Biochemist: How does a small helical binder grip a surface where greasy side chains lie among charges of both signs? The target is an Xcc1710-like domain-containing protein from Gammaproteobacteria.

Target: MELIQERPDFDYVLRGADGQRVLVNDQTLTASCIVSPQRLVTAWPVSALAMLTEDTLAPLFDLKPDVILLGTGERQSFPPASVMAAVLGRGIGLEPMTNAACARTYNVLAGEGRKVVAAFVLPG

Starting binder: NEERRRRRIALKGRVAERERRFVRRFRERFRRAGGKDPELREALKEAVRQFKEAKKDYKEALQ

The two are predicted to dock like this:
């Protein structure tokens, strides 16, 4: 008999994020990372938005998301227009936001069973 | 389009509501622990900060 009604829905929970770090489960990550409900990429070699290209986005596309949440640091910034076009052209939603907002939004979408990917750009 | 805007606003609302539930949970735990537990006090302060930011995001999206 199940005494607890809650079920884990996803493996990677974001406990917070700021301009310098991302807290995933019990880990503190200080380099740019990609977080999805079932996968964590801890060594994403993107330390500034200007480094985003279709090639550096490939790890995100490989996770087959419906929506990408892009954590841009302490303040919201926009990636290059070519990046916006590449993501939207694949039918994927792209939402730039602060790292803190990204963590909060990811947990909601992952908890709803959505195919969400959160990508955090941290200075290297 | 307008439907995507409405979905974004609704999502920010759900985010703010989730953070509000954390504030209520930590406030109750802090009170039940006697209102002097420093770890629960800090957790409550953090929950309030997160809620205030999520609420601000939601209000800005309504504009």

Structural biologist: Every structure and binding effect here is computed, not measured. The binder's first helix lays L11 and V15 against a target helix bearing T105, V108 and L109, while its R8 and R14 pair with target E95 and E112. Binder E19, Q50, E53, A54 and D57 surround target R104.

Biochemist: Substitutions are all in the binder, each mutant built on the running best. What does L11→I/E53→R do?

Structural biologist: Computed binding goes down sharply, and no reliable pose emerges. L11 rests on target T105 and L109, where a β-branched isoleucine may fit differently. Arginine at 53 could repel target R104, the glutamate's partner. Either might be responsible.

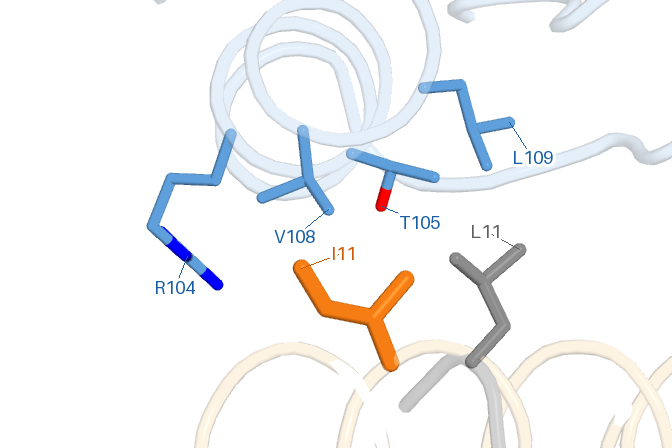
L11→I near target R104, T105, V108 and L109, with the old side chain gray, the new orange and the target blue. Each close-up shows one of several predicted models, with close polar atoms joined by dashes; the discussion ignores those that don't recur across predictions.

Biochemist: And L11→A/R14→G/E53→R/A54→R?

Structural biologist: Predicted binding is greatly reduced, with the binder's placement uncertain. Alanine trims the hydrophobic surface at 11, glycine removes the salt bridge to target E112, and two arginines would crowd target R104 with like charge.

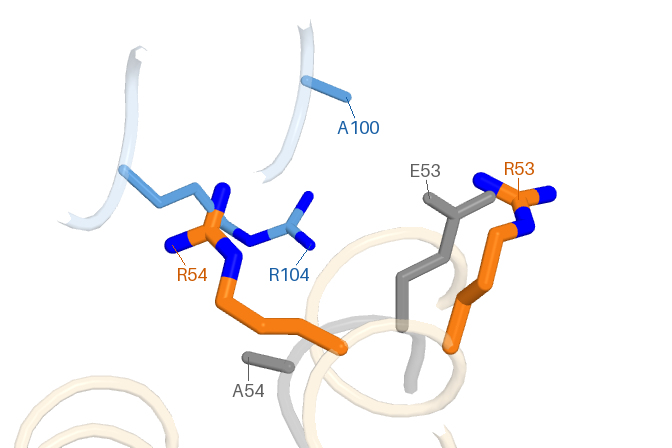
E53→R/A54→R overlaid on the earlier pose, with target A100 and R104.

Biochemist: What about F26→H/E53→G?

Structural biologist: Predicted binding is improved, making this the running best. F26 has no consistent partner, whereas histidine lies against target L3 and I4. Binder F22 and R25 also reach target E6 and I4. Glycine only grazes target R104, so the salt bridge from 53 is dispensable here. The added N-terminal contacts may explain the gain, but neither substitution is tested alone.

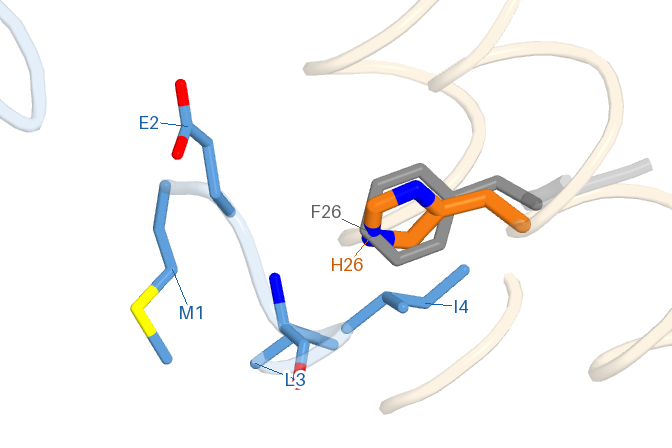
F26→H beside target M1, E2, L3 and I4.

Biochemist: Next is R14→V/E39→L/G53→A/D57→V.

Structural biologist: That is predicted to destabilize the complex severely, leaving no trustworthy pose. The valines remove the charges that pair with target E112 and R104, a plausible cost. E39 and G53 have little or no target contact to lose.

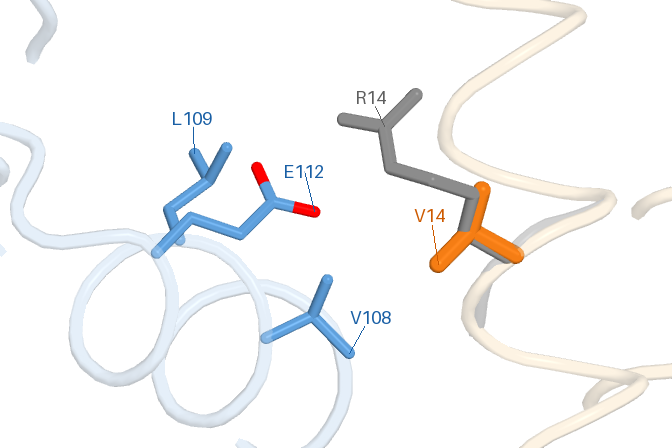
R14→V overlaid on the earlier pose, with target V108, L109 and E112.

Biochemist: How does E19→D fare?

Structural biologist: Computed binding goes down steeply. Glutamate lies against target R104, but aspartate, one methylene shorter, hardly reaches it. Binder R18, R25 and H26 also lose contacts with target N107, I4 and L3. Since the charge is the same, reach probably matters here.

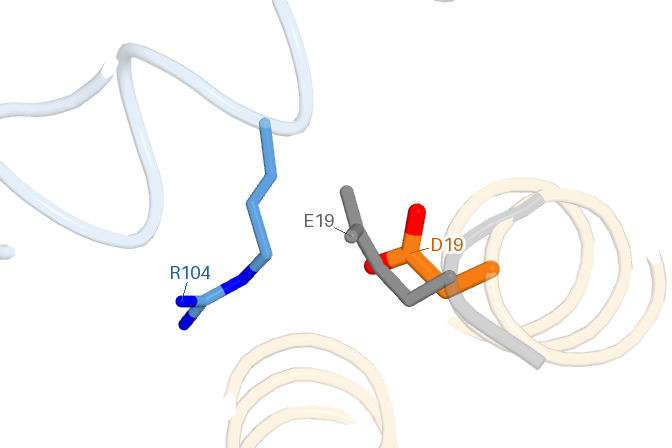
E19→D beside target R104.

Biochemist: And Q50→I/G53→N?

Structural biologist: Predicted binding is much reduced, and the pose becomes unreliable. Isoleucine cannot make glutamine's hydrogen bond to target R104, and asparagine adds bulk nearby. Their effects cannot be separated.

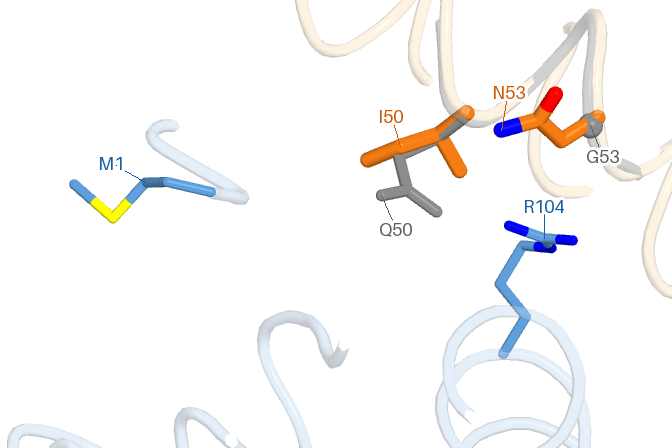
Q50→I/G53→N overlaid on the earlier pose, with target M1 and R104.

Biochemist: What happens with R29→A/E39→S/G53→D/A54→Q?

Structural biologist: Computed binding goes down heavily, with no dependable arrangement. Alanine gives up R29's contact with target I4, while 53 and 54, which only brush target R104, both grow. An acid near that arginine sounds attractive, but does not rescue this combination.

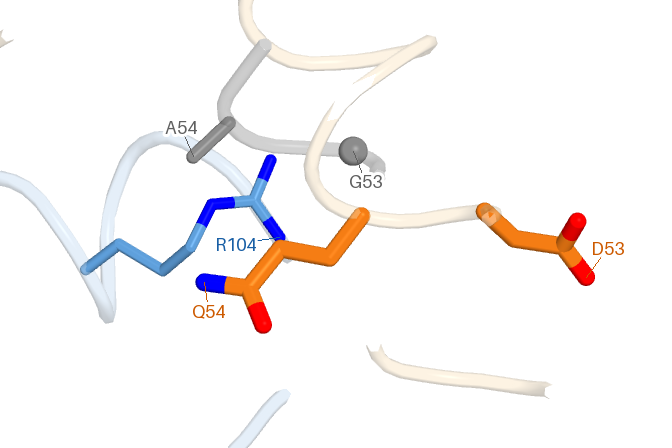
G53→D/A54→Q overlaid on the earlier pose, with target R104.

Biochemist: Take L11→M/R18→Q/Q50→L/A54→I.

Structural biologist: The complex is predicted to be strongly destabilized, its geometry unclear. The substitutions alter L11's fit on target T105 and L109, shorten the side chain lying on target N107 and V108, and remove a hydrogen bond to target R104 while adding bulk beside it.

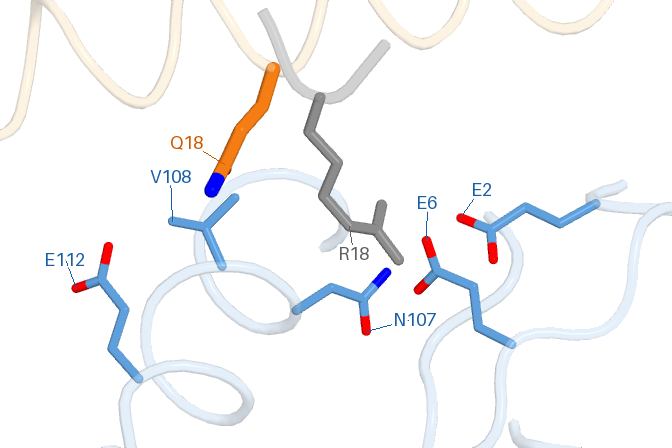
R18→Q overlaid on the earlier pose, with target E2, E6, N107, V108 and E112.

Biochemist: And R14→K/E19→K/E39→Q/L40→M?

Structural biologist: Predicted binding is again greatly reduced, without a credible pose. Lysine preserves the charge facing target E112 but reverses the one beside target R104. That reversal is my suspect, as E39 and L40 have no regular target contact, though nothing isolates it.

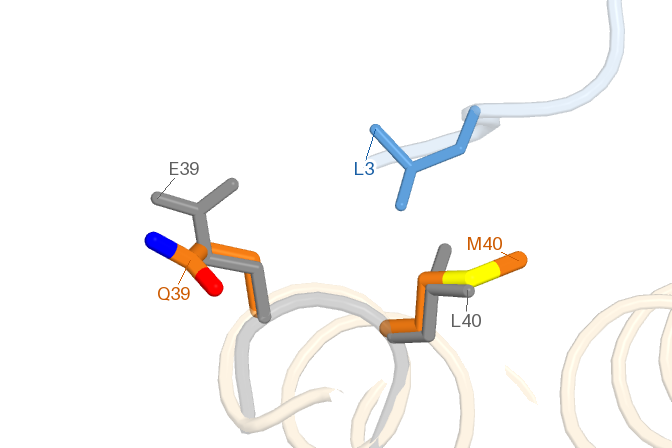
E39→Q/L40→M overlaid on the earlier pose, with target L3.

Biochemist: What does K12→M do?

Structural biologist: Computed binding goes up, and this mutant becomes the running best. Lysine has no stable partner, but methionine settles on target T105. Binder R8 now hydrogen-bonds to target Q76 and the P96 backbone and touches M97, although binder R18 leaves target N107. A flexible, uncharged side chain probably lets this end of the helix sit more snugly.

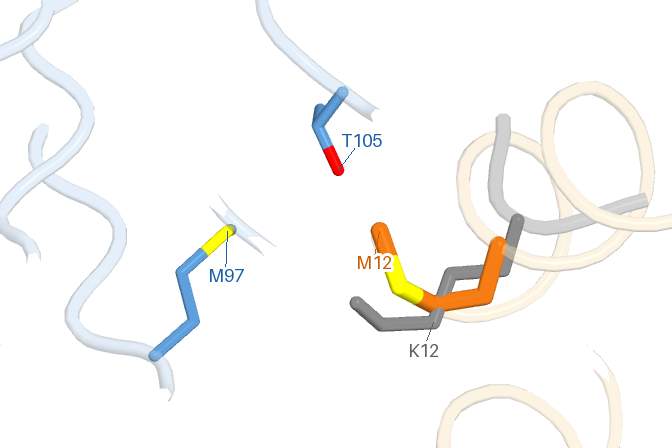
K12→M with target M97 and T105.

Biochemist: Then E19→Y/K45→E/V48→I/Q50→F?

Structural biologist: Together they are predicted to stabilize the complex, and all four carry forward. Tyrosine keeps glutamate's contact with target R104, hydrogen-bonds to its backbone and also covers target V108, consistent with a need for reach. Phenylalanine trades the hydrogen bond to R104 for packing against target M1 and R15. Positions 45 and 48 stay clear of the target.

Binder R29 and E46 gain salt bridges to target E2 and R15. Binder L11 moves from target L109 to E95, and V15 leaves target R104. The aromatics are the likeliest contributors, but the credit belongs to the set.

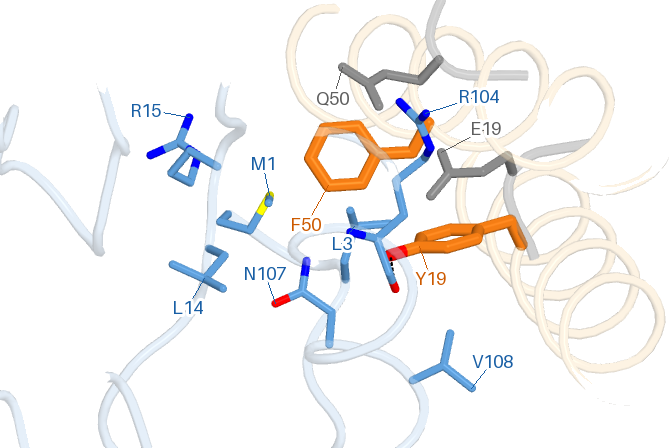
E19→Y/Q50→F among target M1, L3, L14, R15, R104, N107 and V108.

Biochemist: How about L11→T/A47→I?

Structural biologist: Predicted binding is reduced by a wide margin, and the binder adopts another pose. Leucine's contacts with target E95 and T105 vanish with the smaller, more polar threonine. Neither residue at 47 holds a target contact, though added bulk could act indirectly.

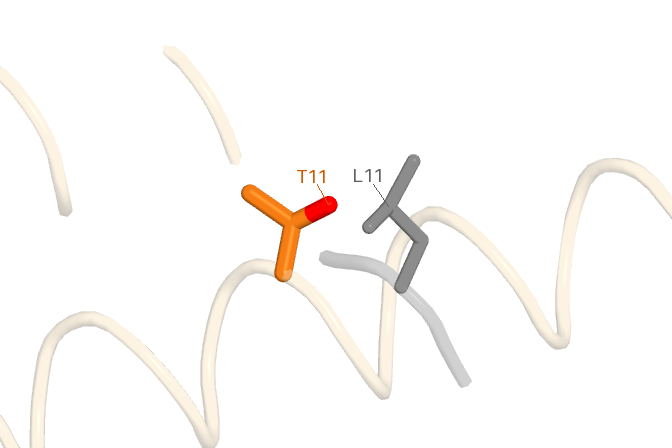
L11→T, with the earlier binder overlaid on the mutant's pose.

Biochemist: And R29→E?

Structural biologist: Predicted binding is essentially unchanged, so the running best stays. The salt bridge to target E2 disappears, as does binder F50's contact with target M1. Both appear to contribute little, perhaps because the target's terminus is flexible and exposed.

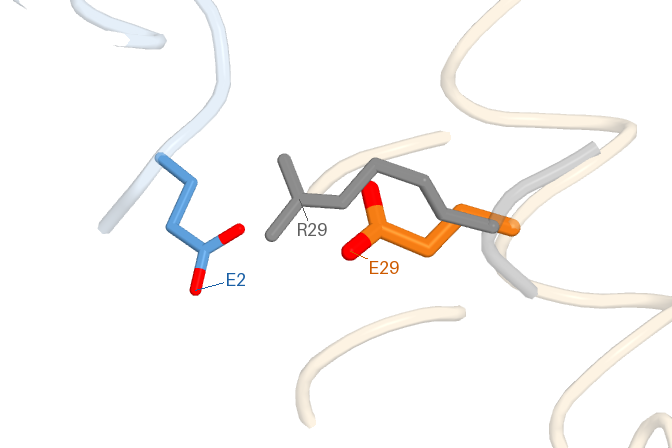
R29→E beside target E2.

Biochemist: What of R7→H/R29→Y?

Structural biologist: Computed binding goes down drastically, and no convincing pose remains. The arginines pair with target E95 and E2, respectively. Since the E2 bridge seems expendable, losing R7 is the likelier cause, although tyrosine's bulk could also interfere.

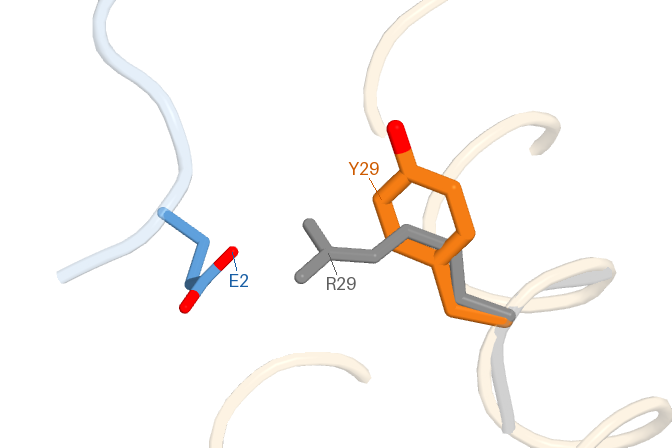
R29→Y overlaid on the earlier pose, with target E2.

Biochemist: Consider R8→P/L11→K/R14→L/E46→L.

Structural biologist: This is predicted to destabilize the complex greatly, and the pose shifts. Proline loses R8's whole network with target Q76, E95, P96 and M97, and may distort the helix. Lysine keeps L11's contacts and adds a salt bridge to target E95, evidently too little compensation. L14 loses touch with the target, ending R14's close approach to the like-charged target R114. L46 touches target L3 and R15 but cannot keep the salt bridge to the latter. Binder M12 also leaves target T105.

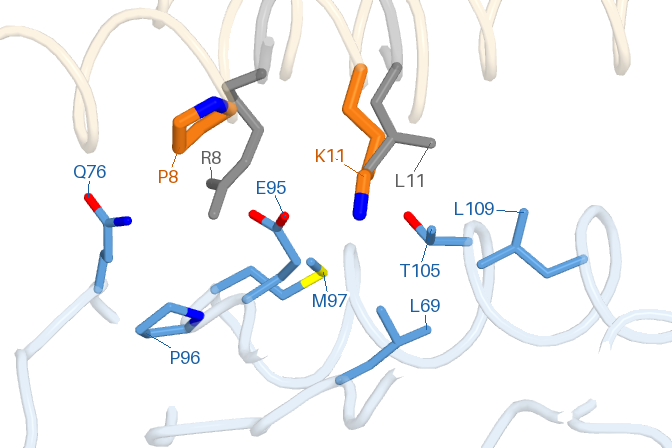
R8→P/L11→K with target L69, Q76, E95, P96, M97, T105 and L109.

Biochemist: And F22→K?

Structural biologist: Computed binding holds about level, and the substitution is not kept. Phenylalanine only skims target L3, and lysine only skims target E6. Binder R29 and F50 again let go of target E2 and M1 at little apparent cost.

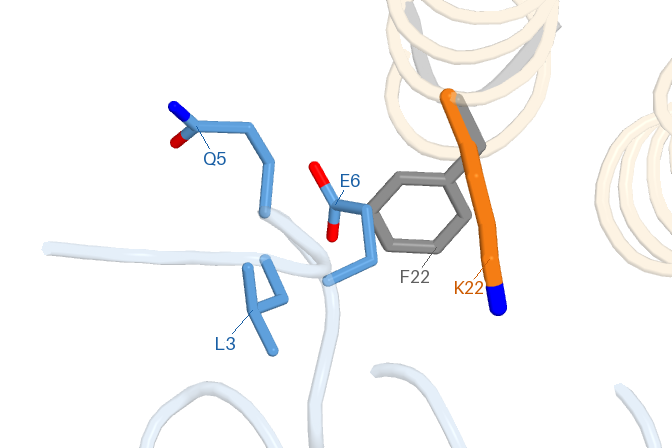
F22→K near target L3, Q5 and E6.

Biochemist: Which design comes out best overall?

Structural biologist: The one carrying K12→M/E19→Y/F26→H/K45→E/V48→I/Q50→F/E53→G. Its predicted binding is greatly improved over the start, and its interface is modelled with confidence.

Final binder: NEERRRRRIALMGRVAERYRRFVRRHRERFRRAGGKDPELREALEEAIRFFKGAKKDYKEALQ

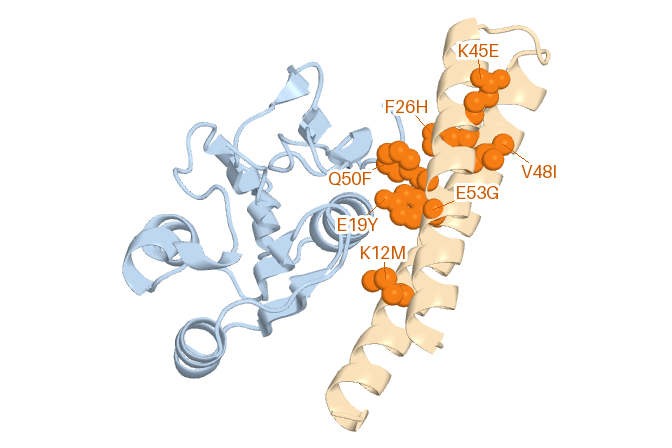
The final complex, with the target pale blue, the binder pale orange and the substituted side chains as orange spheres.

Biochemist: So what does this target want from a binder?

Structural biologist: The predictions favor hydrophobic side chains over target T105 and V108, supplied by binder L11, M12 and V15, and a long side chain such as tyrosine at 19, reaching target R104. Charged partners flank them: binder R7 and R8 for target E95, R18 for target E112, D57 for target R104 and E46 for target R15. Binder H26 and F50 extend the interface to target L3 and R15, while 22 and 29 each tolerate a change of charge.

The predictions disfavor shortening 19. More tentatively, since those substitutions come in groups, they argue against replacing L11, removing the arginines facing target E95, and putting positive charge beside target R104 or bulk at binder 53 and 54.